# Designing a minibinder for a bacterial SCP-2 sterol transfer family protein

Target sequence: MIDQLFHDMEQQCDTTKVAKETSYYFSVDEARKTVFLSADGCRVVDGKATETADCVCKTSYTFLTRIWHEGYVPGVKDFLSGSIKSNNPAALQDLLKACGKI

Starting binder: QLLLRRRISLRRLRRIFRRYRRRFVRVIRRLFGRISEEEAEEKYENFKESMEMAARQGTLQGFTAESFFGGMSPEEAREFAEAFYEMFADFFN

Predicted complex (target, then binder):
């Protein structure tokens, strides 16, 4: 389930929409994924593949599926409630734009 | 678009959060409606923790109006933004 969502992320990324090279570390429930977004596309690696990700994002699979499958756009209320946590919301937004989710 | 500095010292950031706690907790209570003061303070702490992480990592500029305000009514966005920009007035580029 979580693995498939990130696999789909790799396949759905539009390289022409990548604003800048950015690295992401996702904690989704117990799963850990590293995402490298670049002009060459989106590449997902299991676990923590970098110690210096530009964006760290913690959320649940349930919340992530709302964004990914239901068109939900996260906002300040979600960050305040803790449904999603990040040091870099703008970078998260860039990834979602590159993948056509917003 | 106004961007925060990439970094603010943790000491200074914590002082900012202490100074604006009561005001920002009121804004959170209005934003969520019928929540307790304790629930609103918990949400404020979540915000503080995210900002502290960003300050340590040099990513504070990632907290922008665009990245925060999706899914909010124009009135909710304005009230939160006003408080946020006042809170960090001295730290925009």
């Amino acid at each position: 389930m979580i693995d498939q969502l990130f696999h789909d992320m790799e396949q759905q990324c539009d390289t022409t929409k990548v604003a800048k090279e950015t690295s992401y570390y996702f904690s989704v429930d117990e799963a850990r994924k590293t995402v490298f977004l670049s002009a060459d596309g989106c590449r997902v690696v299991d676990g923590k593949a970098t110690e210096t990700a530009d964006c760290v994002c913690k959320t649940s699979y349930t919340f992530l599926t709302r964004i990914w499958h239901e068109g939900y756009v996260p906002g300040v209320k979600d960050f305040l409630s803790g449904s999603i946590k990040s040091n870099n919301p703008a970078a998260l937004q860039d990834l979602l734009k590159a993948c056509g989710k917003i | 678009q106004l961007l925060l500095r990439r970094r603010i010292s943790l000491r200074r950031l914590r002082r900012i959060f202490r100074r604006y706690r009561r005001r920002f907790v009121r804004v959170i209570r209005r934003l969520f409606g019928r929540i307790s003061e304790e629930e609103a303070e918990e949400k404020y702490e979540n915000f503080k923790e995210s900002m502290e992480m960003a300050a340590r990592q040099g990513t504070l500029q990632g907290f922008t109006a665009e990245s925060f305000f999706g899914g909010m009514s124009p009135e909710e966005a304005r009230e939160f933004a006003e408080a946020f920009y006042e809170m960090f007035a001295d730290f925009f580029n």

Every structure and outcome here is a computed prediction, not an experimental measurement.

## 1. F63Y, E66Y, F68Y

Adding F63Y, E66Y and F68Y to the starting binder should make binding much weaker. Tyr63 keeps the target's Pro89 but loses Asn87, and the backbone hydrogen bonds from positions 66 and 68 to target Gln93 and Val76 disappear. The binder's Gly62 also loses its bond to target Ala90, suggesting that the added bulk displaces this stretch.

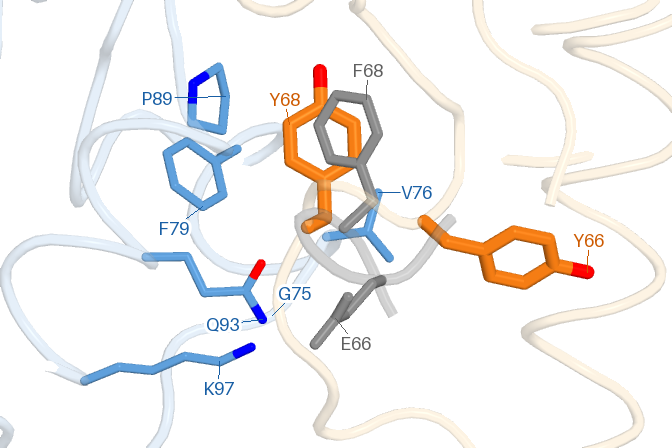
F68Y and E66Y near target Val76, Phe79, Pro89 and Gln93, with old side chains gray, new ones orange and target residues blue. Each close-up shows one of several predicted models, with close polar atoms joined by dashes; a bond that most other predictions lack is treated as absent in the text.

## 2. I28Q, K43E, E66D

With I28Q, K43E and E66D, the starting binder is expected to bind far less tightly, and it has no reliable pose. Its Ile28 and Lys43 both rest against target Leu80, which polar glutamine and the shorter glutamate may cover poorly. Asp66 replaces a residue whose backbone bonds to target Gln93.

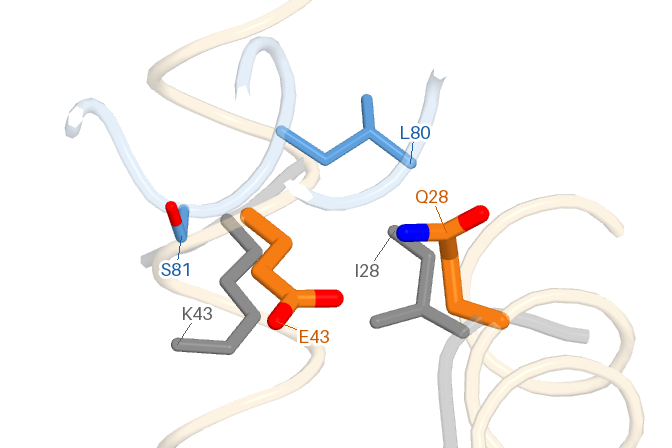
K43E and I28Q beside target Leu80 and Ser81.

## 3. L2N, S67V

The predicted effect of L2N and S67V is a decrease in binding. Binder position 2 makes no lasting contact either way, and Val67 meets target Pro89 and Ala90 just as serine does. The contacts do not explain the loss.

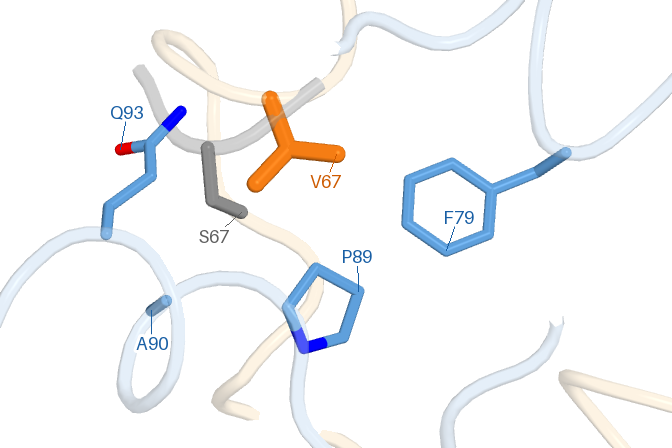
S67V near target Phe79, Pro89, Ala90 and Gln93.

## 4. E49D, F63S

Adding E49D and F63S should make binding much weaker, leaving the binder's placement uncertain. Glu49 only grazes target Lys85, whereas Phe63 lies against target Asn87 and Pro89. Losing that ring is the likelier cause, though the mutations are not tested separately.

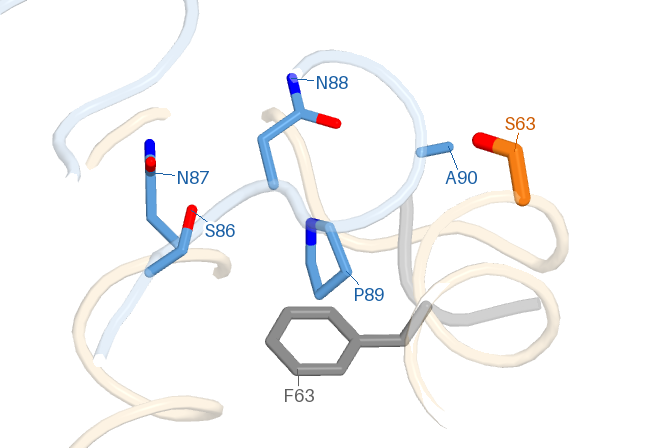
F63S laid onto the earlier pose, near target Asn87, Asn88 and Pro89.

## 5. L3N, F47L, S67V

With L3N, F47L and S67V, the binder is expected to bind about as tightly. Leu47 reaches target Val76 as well as Leu80, Val67 trades target Ala90 for Val76 and Phe79, and Asn3 stays off the interface. Lost hydrogen bonds to target Lys77, Asn87 and Ala90 may offset the new packing. The starting binder remains the best design so far.

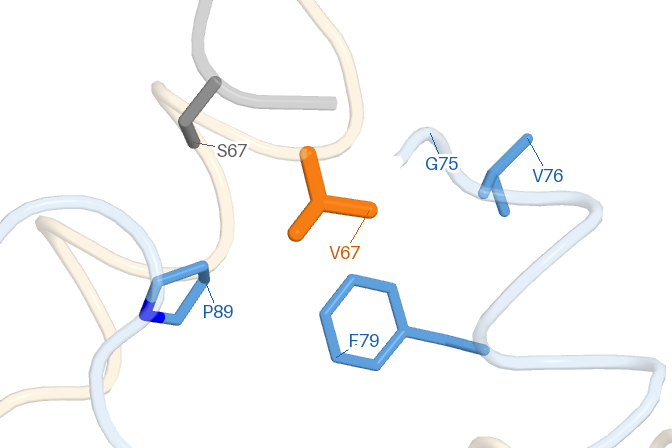
S67V near target Val76, Phe79 and Pro89, with the old binder laid onto the new pose.

## 6. F47L, F68L

The predicted effect of F47L and F68L is an increase in binding. Leu47 still meets target Leu80, while Leu68 gives up target Phe79 and Pro89 but keeps its packing and backbone bond with Val76. The binder's Asn46 gains contact with target Leu80 and Gly82, and its Ser50 bonds to the backbone of target Ser86.

The smaller leucines may let the second helix settle closer, though neither can be credited alone. Both carry forward in the new best design so far.

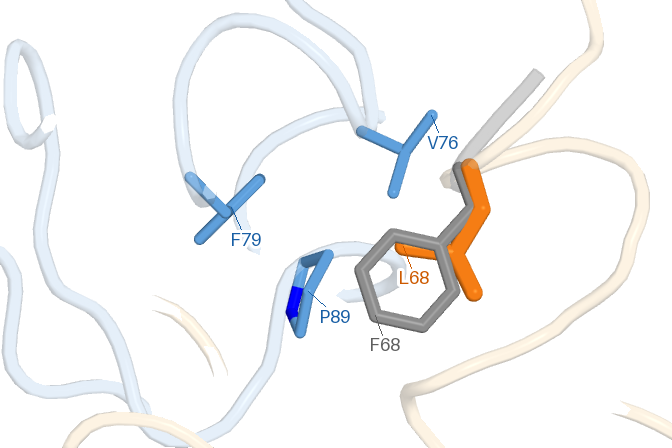
F68L beside target Val76, Phe79 and Pro89.

## 7. A54R, F80L

Adding A54R and F80L to the best design so far should make binding much weaker, with no dependable pose. The small Ala54 sits against target Asn87, where arginine may not fit. Leucine at binder position 80 may also cover target Val76 and Leu80 less fully than phenylalanine.

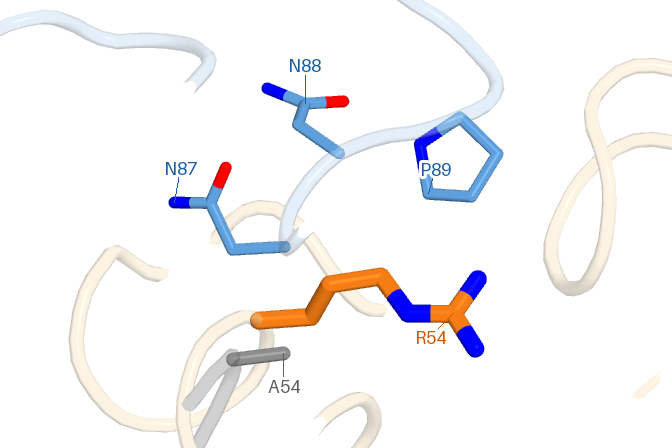
A54R near target Asn87, Asn88 and Pro89.

## 8. M53Q, T59Y

With M53Q and T59Y, the binder is expected to bind far less tightly. Gln53 loses methionine's contacts with target Val56 and Lys85 through Asn87. Tyr59 bonds to target Asp54 but gives up threonine's bonds to the backbone and side chain of target Asn87, apparently a poor exchange.

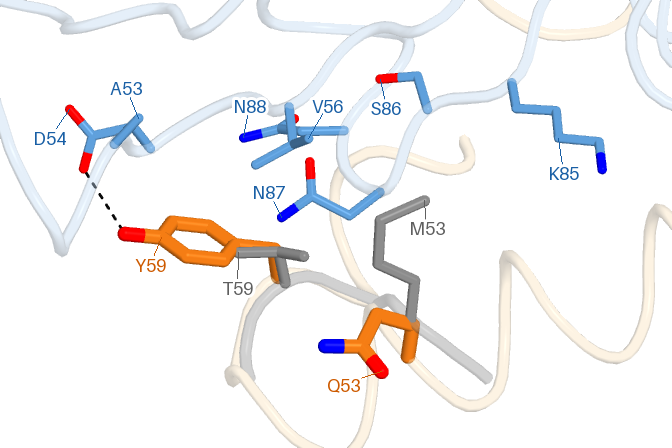
T59Y and M53Q near target Asp54, Val56, Lys85 and Asn87.

## 9. L2N, P74K, F92L

The predicted effect of L2N, P74K and F92L is essentially no change in binding. None of these binder positions contacts the target steadily before or after, and the mutations are not kept.

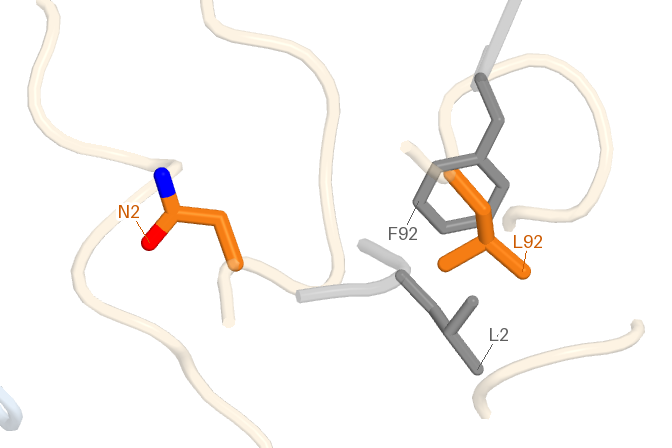
L2N and F92L with the old binder laid onto the new pose and no target residue close enough to draw.

## 10. N46A, G62R

Adding N46A and G62R should make binding much weaker, and no convincing pose emerges. Alanine cannot make Asn46's side-chain hydrogen bond to the backbone of target Leu80. Gly62 bonds backbone to backbone with target Ala90, a close approach that a side chain may obstruct.

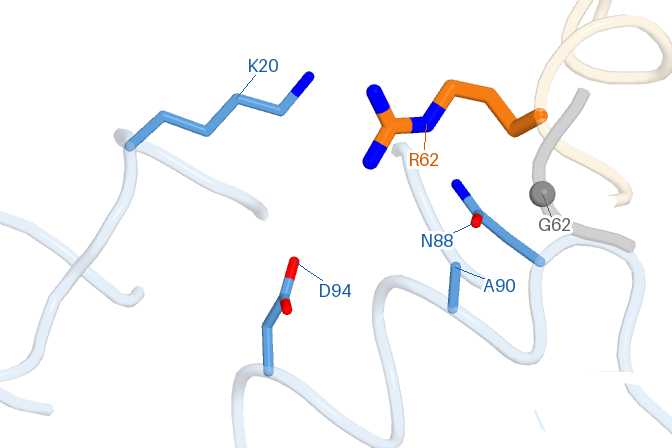
G62R near target Lys20, Asn88, Ala90 and Asp94.

## 11. F63I, E66D

With F63I and E66D, the binder is expected to bind far less tightly, and its position is unresolved. Branched isoleucine may be a poor substitute for the flat ring against target Asn87 and Pro89. The shorter Asp66 may also miss the salt bridge that glutamate now makes with target Lys97.

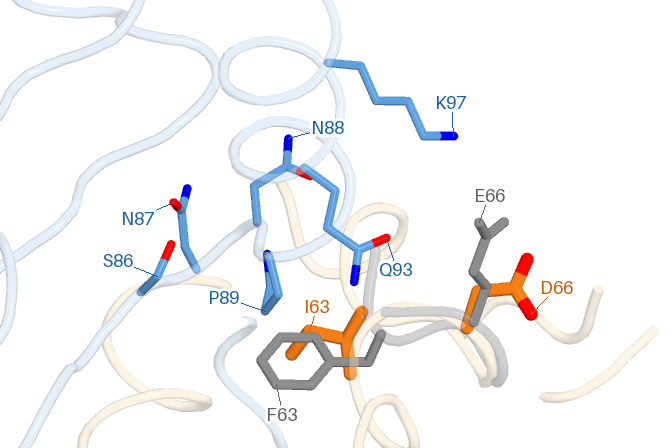
F63I and E66D near target Asn87, Pro89, Gln93 and Lys97.

## 12. Q1N, L3N, L13F

The predicted effect of Q1N, L3N and L13F is an increase in binding. Asn1 brushes target Lys20, while Asn3 and Phe13, like the leucines they replace, make no steady contact. The benefit looks indirect: the binder's Leu2 now lies against target Lys20, its Arg5 forms a salt bridge with target Asp54, and its Glu49 packs against target Lys85. All three mutations carry forward in the new best design so far.

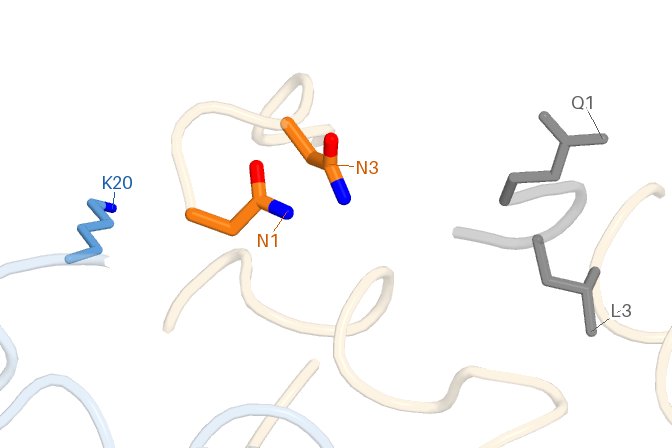
Q1N and L3N near target Lys20, with the old binder laid onto the new pose.

## 13. F32Y, E66H

Adding F32Y and E66H should make binding weaker. Phe32 rests against target Lys77 and Leu80, which the more polar tyrosine only skims. His66 lacks glutamate's negative charge and loses the salt bridge to target Lys97. Either could account for the drop.

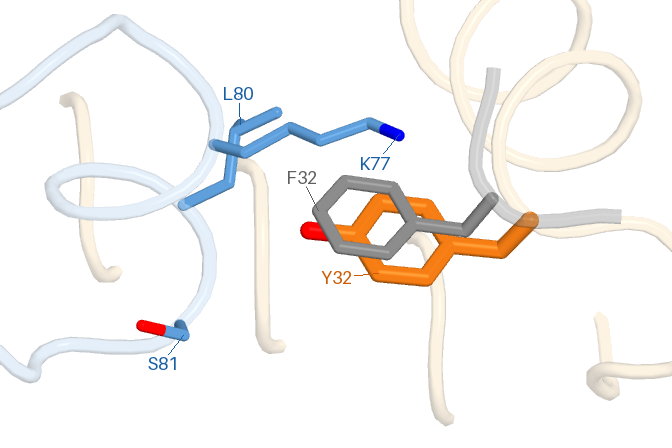
F32Y beside target Lys77, Leu80 and Ser81.

## 14. T64V, M72F

With T64V and M72F, the binder is expected to bind less tightly. Phe72 meets target Val76 and Lys77, where methionine only grazes Val76, and Val64 loses a faint contact with target Ala90. The added packing seems not to repay losses elsewhere, as the binder's N-terminus releases target Lys20 and Asp54 and its Ser67 leaves target Pro89.

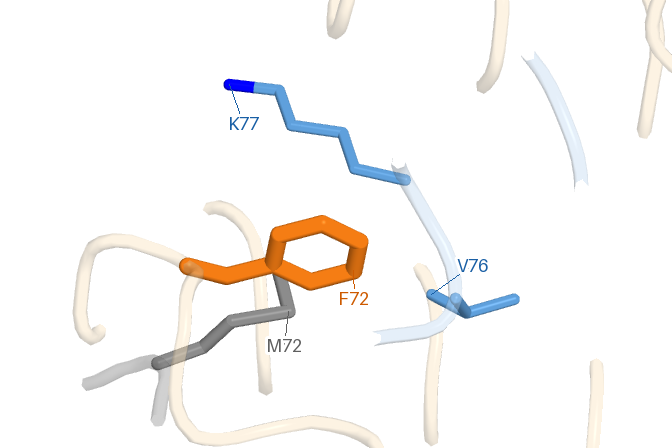
M72F beside target Val76 and Lys77.

## 15. I28M, K43V, G62T

The predicted effect of I28M, K43V and G62T is a large decrease in binding, without a trustworthy pose. The first two alter side chains that cover target Leu80. The third again puts a side chain where glycine bonds to target Ala90, which fits the idea that space there is tight without proving it.

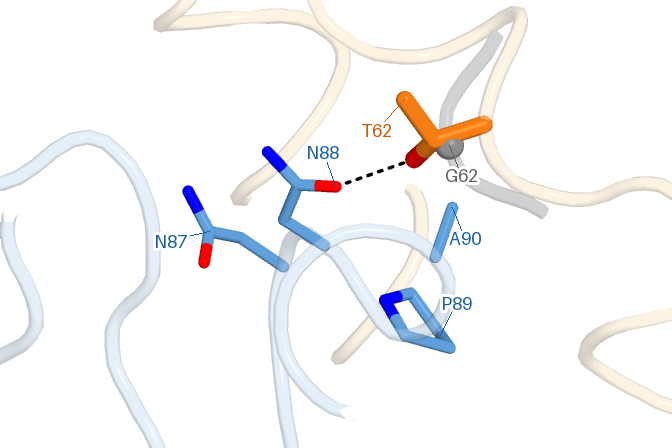
G62T near target Asn88, Pro89 and Ala90.

## 16. A54S, F63M, M72E

Adding A54S, F63M and M72E should make binding much weaker. Ser54 gains a hydrogen bond to the backbone of target Asn87, but the binder's Thr59 loses its own, perhaps through competition. Met63 keeps only target Pro89, and the charged Glu72 makes no steady contact with the nonpolar target Val76.

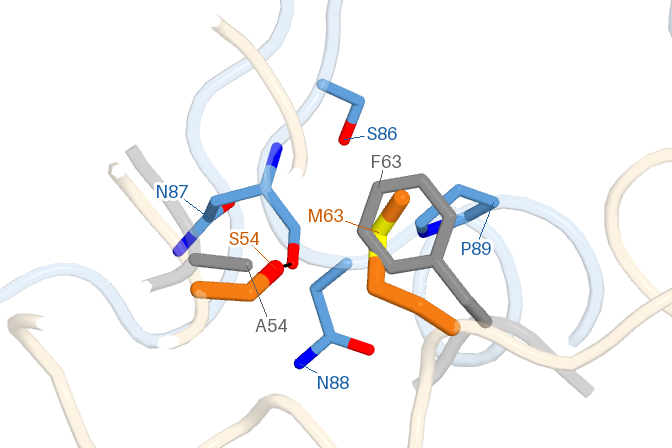
F63M and A54S near target Ser86, Asn87 and Pro89.

## 17. F69Y, E76L

With F69Y and E76L, the binder is expected to bind less tightly. Tyr69 only brushes target Val76, where phenylalanine packs, so the hydroxyl may be unwelcome. Uncharged leucine at binder position 76 cannot keep the salt bridge to target Lys77.

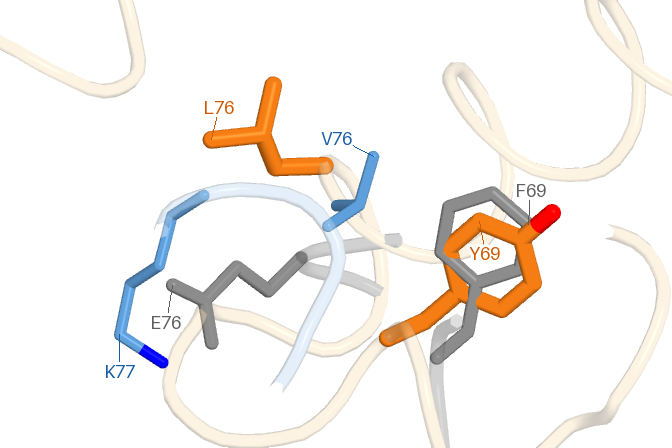
F69Y and E76L beside target Val76 and Lys77.

## 18. L31F, E66D

The predicted effect of L31F and E66D is little or no change in binding, and they are not kept. Phe31 meets target Lys77 as leucine does, and Asp66 trades the salt bridge with target Lys97 for a hydrogen bond to Gln93. Aspartate's tolerance here suggests that the accompanying mutations drive the losses in designs 2 and 11.

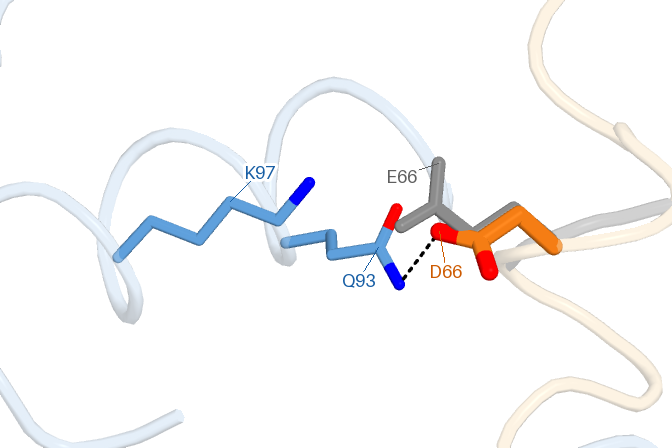
E66D near target Gln93 and Lys97.

## 19. E49I, F63W, F80W

Adding E49I, F63W and F80W should make binding weaker. Ile49 still touches target Lys85 but cannot form a salt bridge. Trp63 keeps target Pro89, reaches Phe79 and bonds to the backbone of Asn87, while Trp80 adds contact with target Lys77. The lost charge pair or crowding by the larger rings may outweigh these gains.

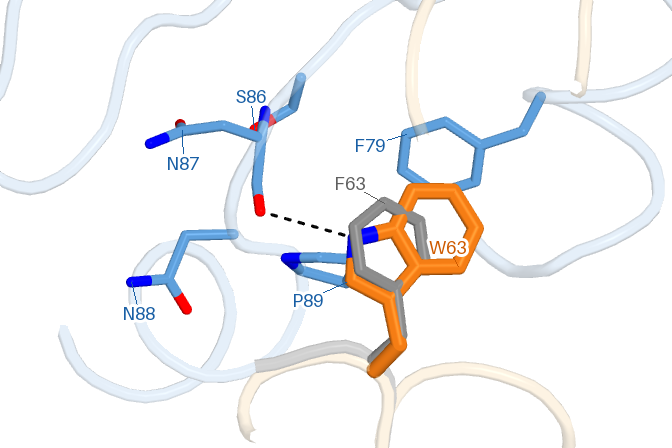
F63W near target Phe79, Asn87 and Pro89.

## The resulting binder

Design 12 is the best overall, carrying Q1N, L3N, L13F, F47L and F68L. It has a confidently modelled interface and is predicted to bind much more tightly than the starting binder.

Final sequence: NLNLRRRISLRRFRRIFRRYRRRFVRVIRRLFGRISEEEAEEKYENLKESMEMAARQGTLQGFTAESLFGGMSPEEAREFAEAFYEMFADFFN

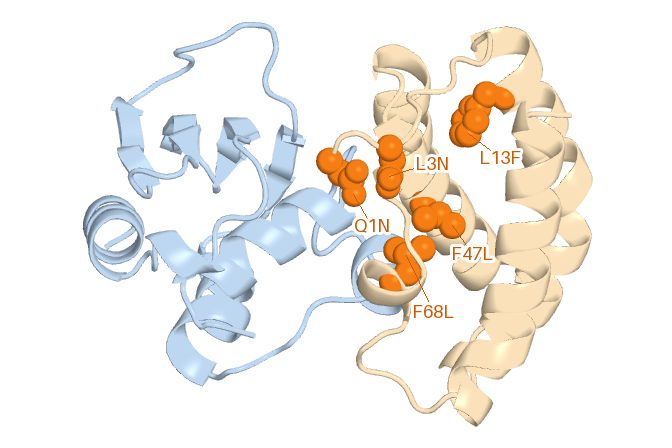
The final complex, with the target pale blue, the binder pale orange and side chains that differ from the start as orange spheres.

## What the predictions favor

Mutations are always tested in groups, so preferences at single positions are inferences. The predictions favor nonpolar cover for the target's Val76 and Leu80, supplied by the binder's Ile28, Phe32, Leu47, Leu68, Phe69 and Phe80 and probably the carbon chain of its Lys43. The leucine pair at 47 and 68 does better than the phenylalanine pair, and every design with tyrosine at 32, 68 or 69 fares worse.

The target's loop from Lys85 to Asn88, with Pro89 and Ala90 just beyond, appears to need a close fit. The favored binder residues are Met53 for packing, a small Ala54, Gln57 and Thr59 for hydrogen bonds to target Asn87, Gly62 for backbone pairing, and Phe63 against target Asn87 and Pro89. Every design that replaces Ala54, Gly62 or Phe63 is predicted to bind more weakly. The binder's Asn46 and Ser50 add hydrogen bonds to the target's backbone.

Around this core, the predictions favor complementary charges: binder Glu49, Glu66 and Glu76 pair with target Lys85, Lys97 and Lys77, and binder Arg5 with target Asp54. They argue against removing these charges or adding bulk at the cost of existing hydrogen bonds.